# Nanobody mutations against a YfcE family phosphodiesterase

How do you cover a patch of leucines and phenylalanines without stranding the polar groups mixed in among them? That is the problem at this site on a YfcE family phosphodiesterase from Bacteroidota. Helices and strands present greasy side chains next to asparagine, threonine and arginine, and burying a polar group without a partner costs energy.

Target sequence: MATSLTIFFYCCSRIVRRILALSDTHGYWDKALIPYIEAADEIWHAGDIGDLGPFLSWCNNKTLRMVWGNIDTINLRTLFSETLYFKCESLHVCMVHIAGKAHKHPQSVKAFLNQNPTDILVCGHSHMCQIAQNLPYSRWFINPGACGKEGFHRIRTAVQFAIKDAQLLNVEVIEFGKRALSL

Starting nanobody (VHH): QVQLVESGGGLVQAGGSLRLSCAASGRTDGIYLVGWFRQAPGKERESVAAIELKVGSTHYADSVKGRFTISRDNSKNTVYLQMNSLKPEDTAVYYCAALVLVNSPDQEFKVYWGQGTQVTVSS

Co-folded model of the target and the binder:
Amino acid sequence: MATSLTIFFYCCSRIVRRILALSDTHGYWDKALIPYIEAADEIWHAGDIGDLGPFLSWCNNKTLRMVWGNIDTINLRTLFSETLYFKCESLHVCMVHIAGKAHKHPQSVKAFLNQNPTDILVCGHSHMCQIAQNLPYSRWFINPGACGKEGFHRIRTAVQFAIKDAQLLNVEVIEFGKRALSL
Amino acid sequence: QVQLVESGGGLVQAGGSLRLSCAASGRTDGIYLVGWFRQAPGKERESVAAIELKVGSTHYADSVKGRFTISRDNSKNTVYLQMNSLKPEDTAVYYCAALVLVNSPDQEFKVYWGQGTQVTVSS
């Protein structure tokens, strides 16, 4: 009995939570994602999802957190929320598709963040990968850029990182290649 | 917390029909979407059809449109795949999967898989 409590404390103090953040797939799911999906504990999709089928076929024992974006159909909008506020390894996360830039947010987003302490703000929409920290409305801001082929971005991207002891570790941009590789 | 069991697979001649069943048990109140997937030998698993349980919306892969129909019986927690005009290229292990809301406050979803059922279409 005492050993079970000791083991529990050791396990809790050593939890590393691996995150794959992506956005703006627009129905295109690059198979190059598979090893990153397999390495992640949680997958965060910041909206403009499109067809989920291929993605779901690669998920095994993964936590999925998703918001809808401006191109998503009514069916996806009834399944997922517009704004998601959750806790991941003691950090508060706000995910919303349209949050502007790291230092300039829409008024509705600013109002939400003022009322809800946020460590990590995750968004998409701009298709421009941006990672910043020490911000007025959150400790970190992550736009993983666009993972799909739709839009004006030149490079398809996602972001991976780990959460341990209330810190972001090993924050890395993953580049999958040019938006329009097929001729 | 959710268990899925497929049934209804077997051997059928080309042009024939089969109906697959996916029976869900356990904490089924969180099931939002059920999909059918298939994997042929040496190929990647692919999506076939899906149904959103709240509103009944359906989706089909292009390769099966007009031949396959996904439906549900909420009284039995069962989703069906009616497969008509079967072709040898439909030969695969068919899996059902469910997208389940497992933590409502945090909107945490997980995917649960069945064990699969073999469908073989002879020419």

All structures and binding effects here come from computer modelling, not experiment. Numbering runs sequentially along each chain, rather than by an antibody scheme. Mutations are always in the nanobody, and each variant is compared with the parent sequence, the best design up to that point.

## Q107F

Q107F is predicted to destabilize the complex severely. The CDR3 glutamine rests against target L84, so an aromatic ring might seem a natural partner, but the variant has no reliable modelled pose. One possibility is that the loop cannot accommodate the bulk.

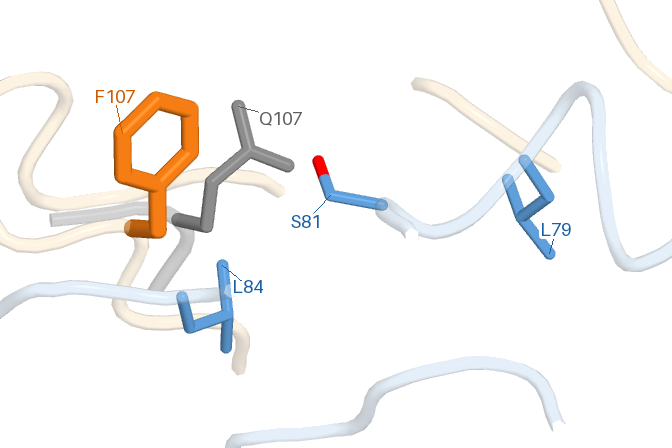
Q107F near target L79, S81 and L84, with the old side chain gray, the new one orange and target residues blue. Throughout, dashed lines are the polar contacts of just the one model drawn; some don't hold up in repeat predictions, and the text doesn't count them.

## E108D

With E108D, the prediction is a much less stable complex. The CDR3 glutamate lies against target T63 and hydrogen-bonds to it. Aspartate holds the same charge closer to the backbone, where it may be harder to accommodate, but no dependable pose emerges to check that idea.

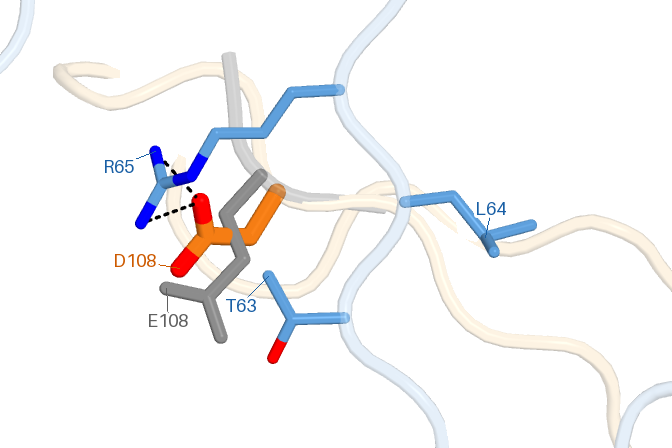
E108D beside target T63, L64 and R65.

## Q107G

Q107G is predicted to stabilize the complex. Glycine gives up the packing against target L84 and only grazes L64, R65 and L84 on the target. Since contact is lost, the benefit may come from relieved crowding or a backbone conformation that glycine adopts more easily. Q107G joins the parent sequence.

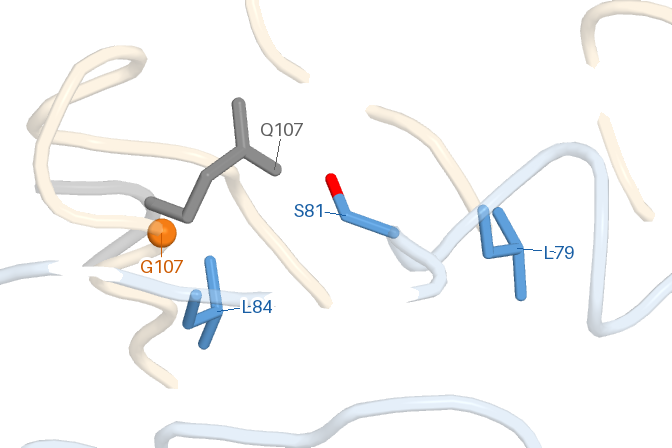
Q107G with target L79, S81 and L84.

## L33Y

For L33Y, the model predicts a large stabilization. The CDR1 leucine hardly reaches target L56 and L79, whereas tyrosine sits against target L52 and L56. Its broad ring plausibly covers hydrophobic surface that leucine leaves open.

The neighbors adjust too. Nanobody L99 gains target L56, nanobody E52 shifts from target L79 to N75, and nanobody E44 loses its packing against target K31. L33Y is carried forward.

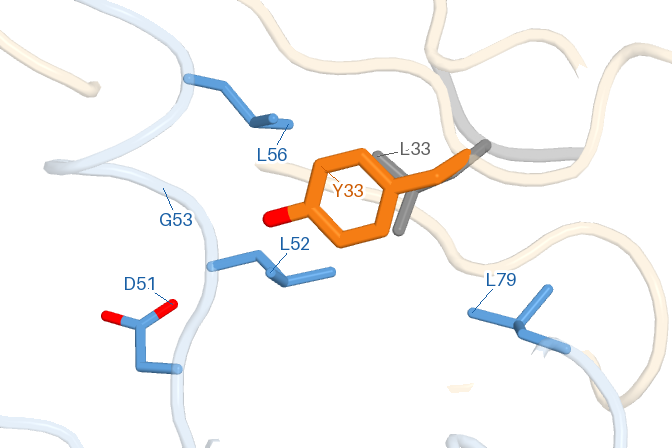
L33Y among target D51, L52, G53, L56 and L79.

## Y32W+G107L

Together, Y32W+G107L are predicted to destabilize the complex strongly. In CDR1, tryptophan keeps tyrosine's contact with target L79. Leucine at 107 restores packing on target L84, while nanobody L99 loses target L56. Bulk at 107 is a suspect, given Q107F, but this variant cannot separate the two mutations.

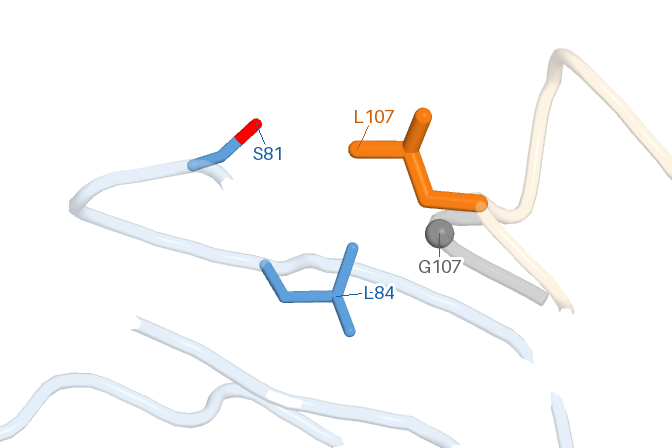
G107L next to target S81 and L84.

## L99S

A steep loss of predicted stability follows L99S. This CDR3 leucine nestles against target L56 and F80, and the serine variant yields no trustworthy pose. A small hydroxyl side chain probably leaves a gap in this hydrophobic cluster.

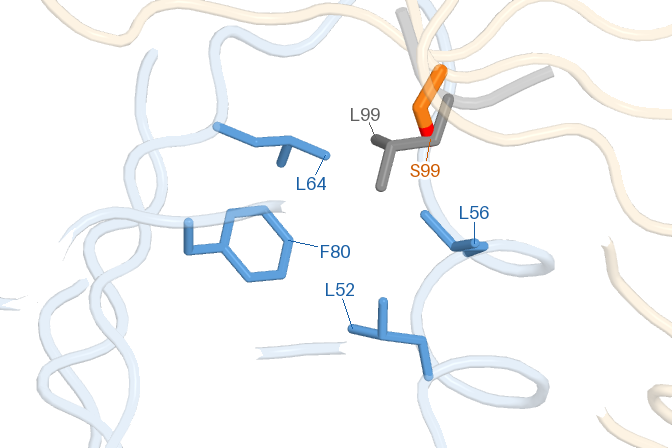
L99S with target L52, L56, L64 and F80.

## K54S

K54S leaves predicted stability essentially unchanged. The CDR2 lysine leans on target T78, which serine only brushes, so that contact appears to contribute little. The parent sequence keeps its lysine.

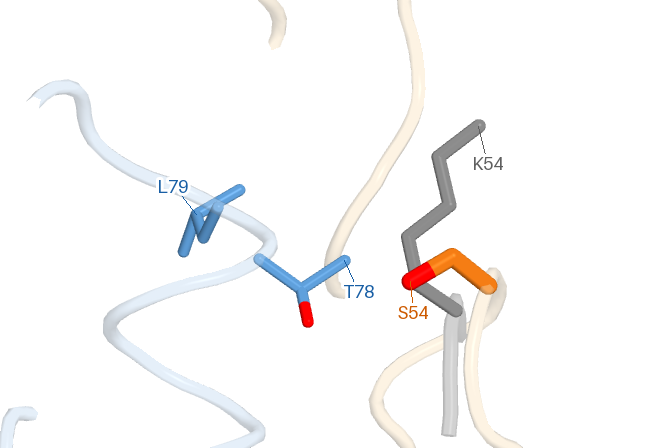
K54S near target T78 and L79.

## E52I+F109M

The pair E52I+F109M is predicted to stabilize the complex. In CDR2, isoleucine retains glutamate's contact with target N75 and adds target L79. In CDR3, methionine preserves phenylalanine's packing against target L64 and F80, along with the backbone-to-backbone hydrogen bond to that L64. Nanobody Y33 gains target L79, while nanobody L99 loses target L56.

Replacing a charge beside a leucine with a hydrocarbon makes chemical sense, and flexible methionine may settle in more easily than a ring. Neither mutation is tested alone, so the credit stays with the pair, and both enter the parent sequence.

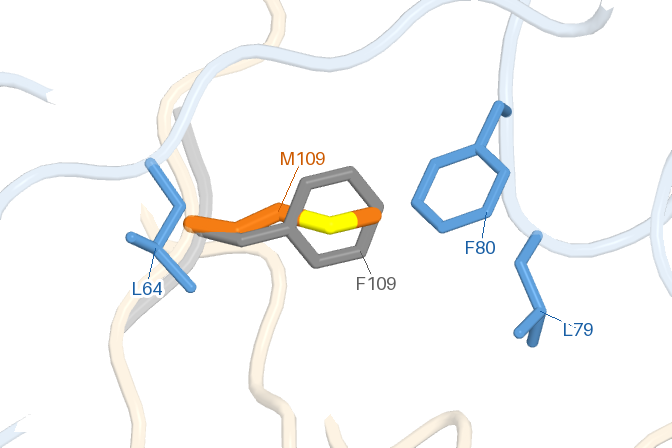
F109M against target L64, L79 and F80.

## S57L

The model predicts that S57L destabilizes the complex. The nanobody's CDR2 serine hydrogen-bonds to target N75; leucine still touches that residue but cannot satisfy its amide. Nanobody Y32, Y33 and F37 also lose their respective contacts with target L79, L52 and G53, suggesting that the larger side chain shifts the whole interface.

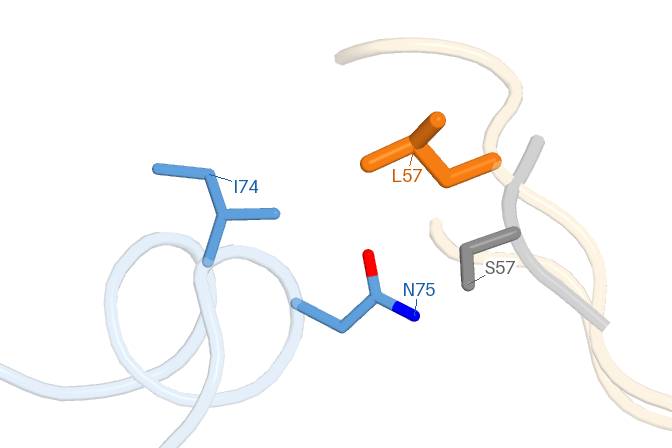
S57L beside target I74 and N75.

## D106T+E108A

D106T+E108A makes no appreciable difference to predicted stability and is not kept. Threonine retains the CDR3 aspartate's backbone hydrogen bond to target R65 and its packing on target F86, and adds another hydrogen bond to that arginine. Alanine gives up glutamate's packing on target T63.

The effects could cancel, but glutamate is apparently dispensable in this setting. E108D may therefore reflect a badly placed carboxylate more than a lost contact.

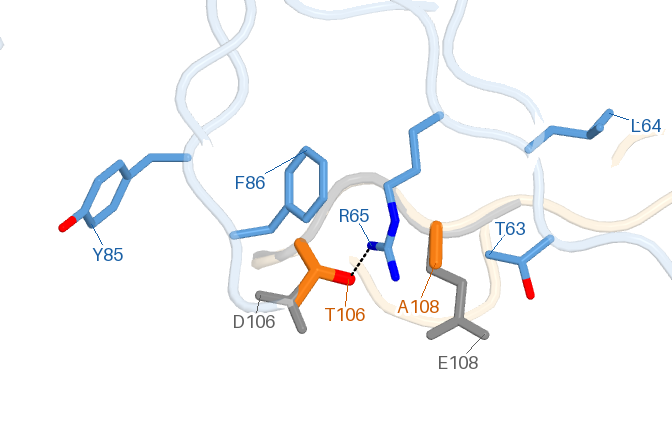
D106T+E108A with target T63, L64, R65, Y85 and F86.

## D106T

On its own, D106T is predicted to be neutral. Both side chains lie against target F86, and the backbone hydrogen bond to target R65 persists, although the extra bond does not appear. The negative charge seems unnecessary, and E108A probably was not masking a real gain.

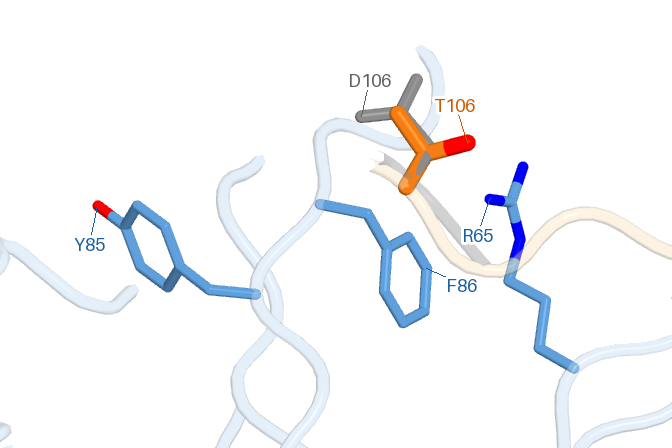
D106T near target R65, Y85 and F86.

## K54S+V55T

Predicted stability holds level with K54S+V55T. Serine now hydrogen-bonds to target T78, which lysine scarcely reaches in this parent sequence. Threonine keeps valine's contact with target N75, hydrogen-bonds to it and also meets target T78. These CDR2 bonds may merely replace bonds to water, and neither mutation is retained.

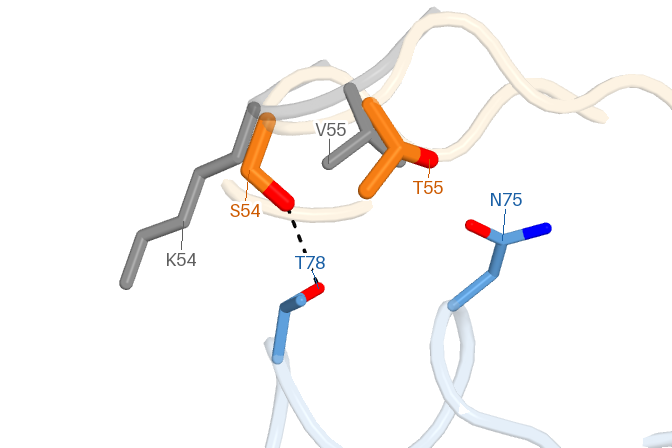
K54S+V55T beside target N75 and T78.

## Y32W

Y32W alone is predicted neither to stabilize nor to destabilize the complex. Either ring rests on target L79, and the larger one finds no new partner. This points toward G107L as the problem in Y32W+G107L, although the parent sequence has changed since then.

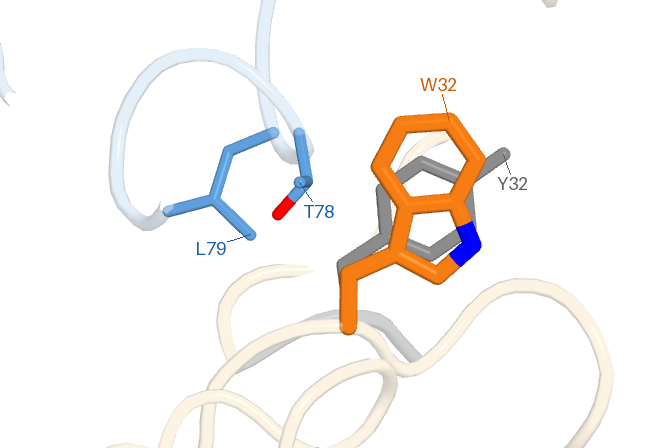
Y32W with target T78 and L79.

## K54N

The modelled complex is about as stable with K54N as without it. Asparagine, like lysine, only skims target T78. Nanobody Y32 loses its packing on target L79, at no evident cost.

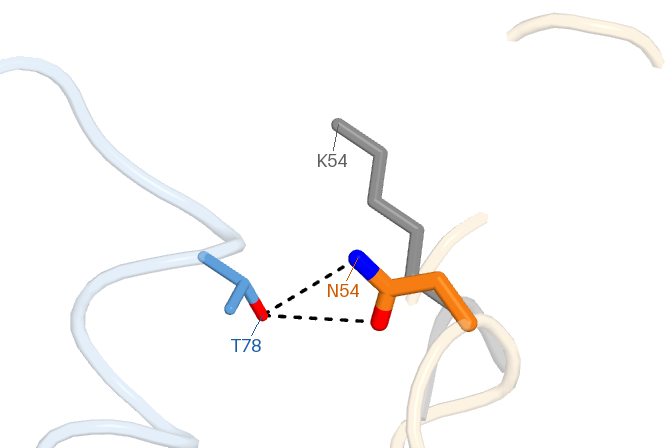
K54N next to target T78.

## H59Y

H59Y has little effect on predicted stability. The CDR2 histidine makes no consistent contact, and tyrosine reaches only the fringes of target T73, N75 and L76, probably too lightly to bury useful surface.

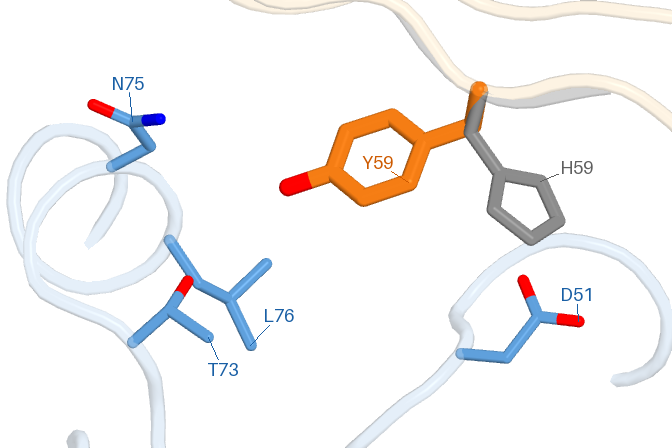
H59Y near target D51, T73, N75 and L76.

## K54H

For K54H, the prediction is no meaningful change. Histidine turns lysine's glancing contact with target T78 into packing plus a hydrogen bond. As with serine and asparagine, a different polar group here seems to matter little, so lysine stays.

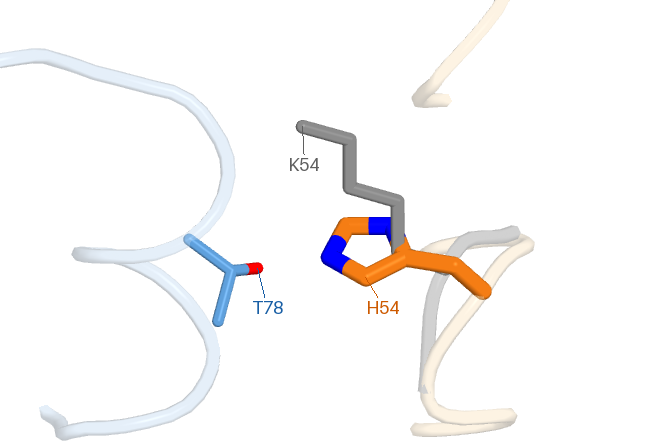
K54H beside target T78.

## What this target wants from a binder

The best design carries L33Y+E52I+Q107G+F109M. It has a confidently modelled interface and is predicted to form a much more stable complex than the starting nanobody.

Final sequence: QVQLVESGGGLVQAGGSLRLSCAASGRTDGIYYVGWFRQAPGKERESVAAIILKVGSTHYADSVKGRFTISRDNSKNTVYLQMNSLKPEDTAVYYCAALVLVNSPDGEMKVYWGQGTQVTVSS

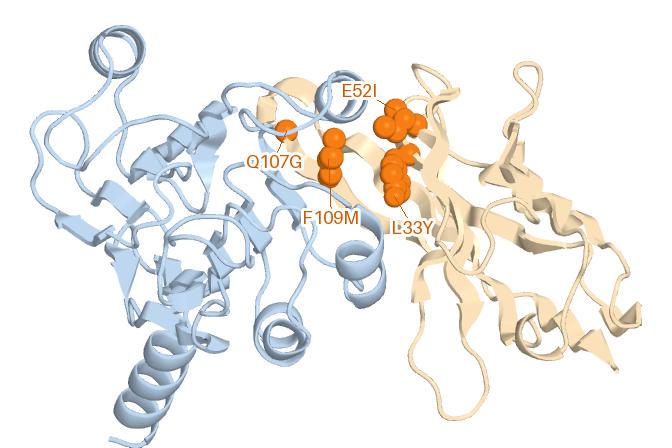
The whole final complex, with the target pale blue, the nanobody pale orange and side chains that differ from the start as orange spheres.

The predictions favor hydrophobic coverage of target L52, L56, L64, L79 and F80. On the nanobody, that means tyrosine at 33, leucine at 99, and isoleucine at 52 together with methionine at 109. Either tyrosine or tryptophan serves at 32. They also favor glycine at 107, and a small hydrogen-bonding residue at 57 facing target N75.

Backbone hydrogen bonds from nanobody 106 and 109 to target R65 and L64 survive side-chain changes in the models. The framework contributes as well, though untested by mutation: F37 and W113 rest on target S57, and E44 forms a salt bridge with target K31.

The predictions argue against bulk at nanobody 107, aspartate at 108, serine at 99 and leucine at 57. Extra hydrogen bonds from 54 and 55, or a longer reach at 59, bring no predicted benefit.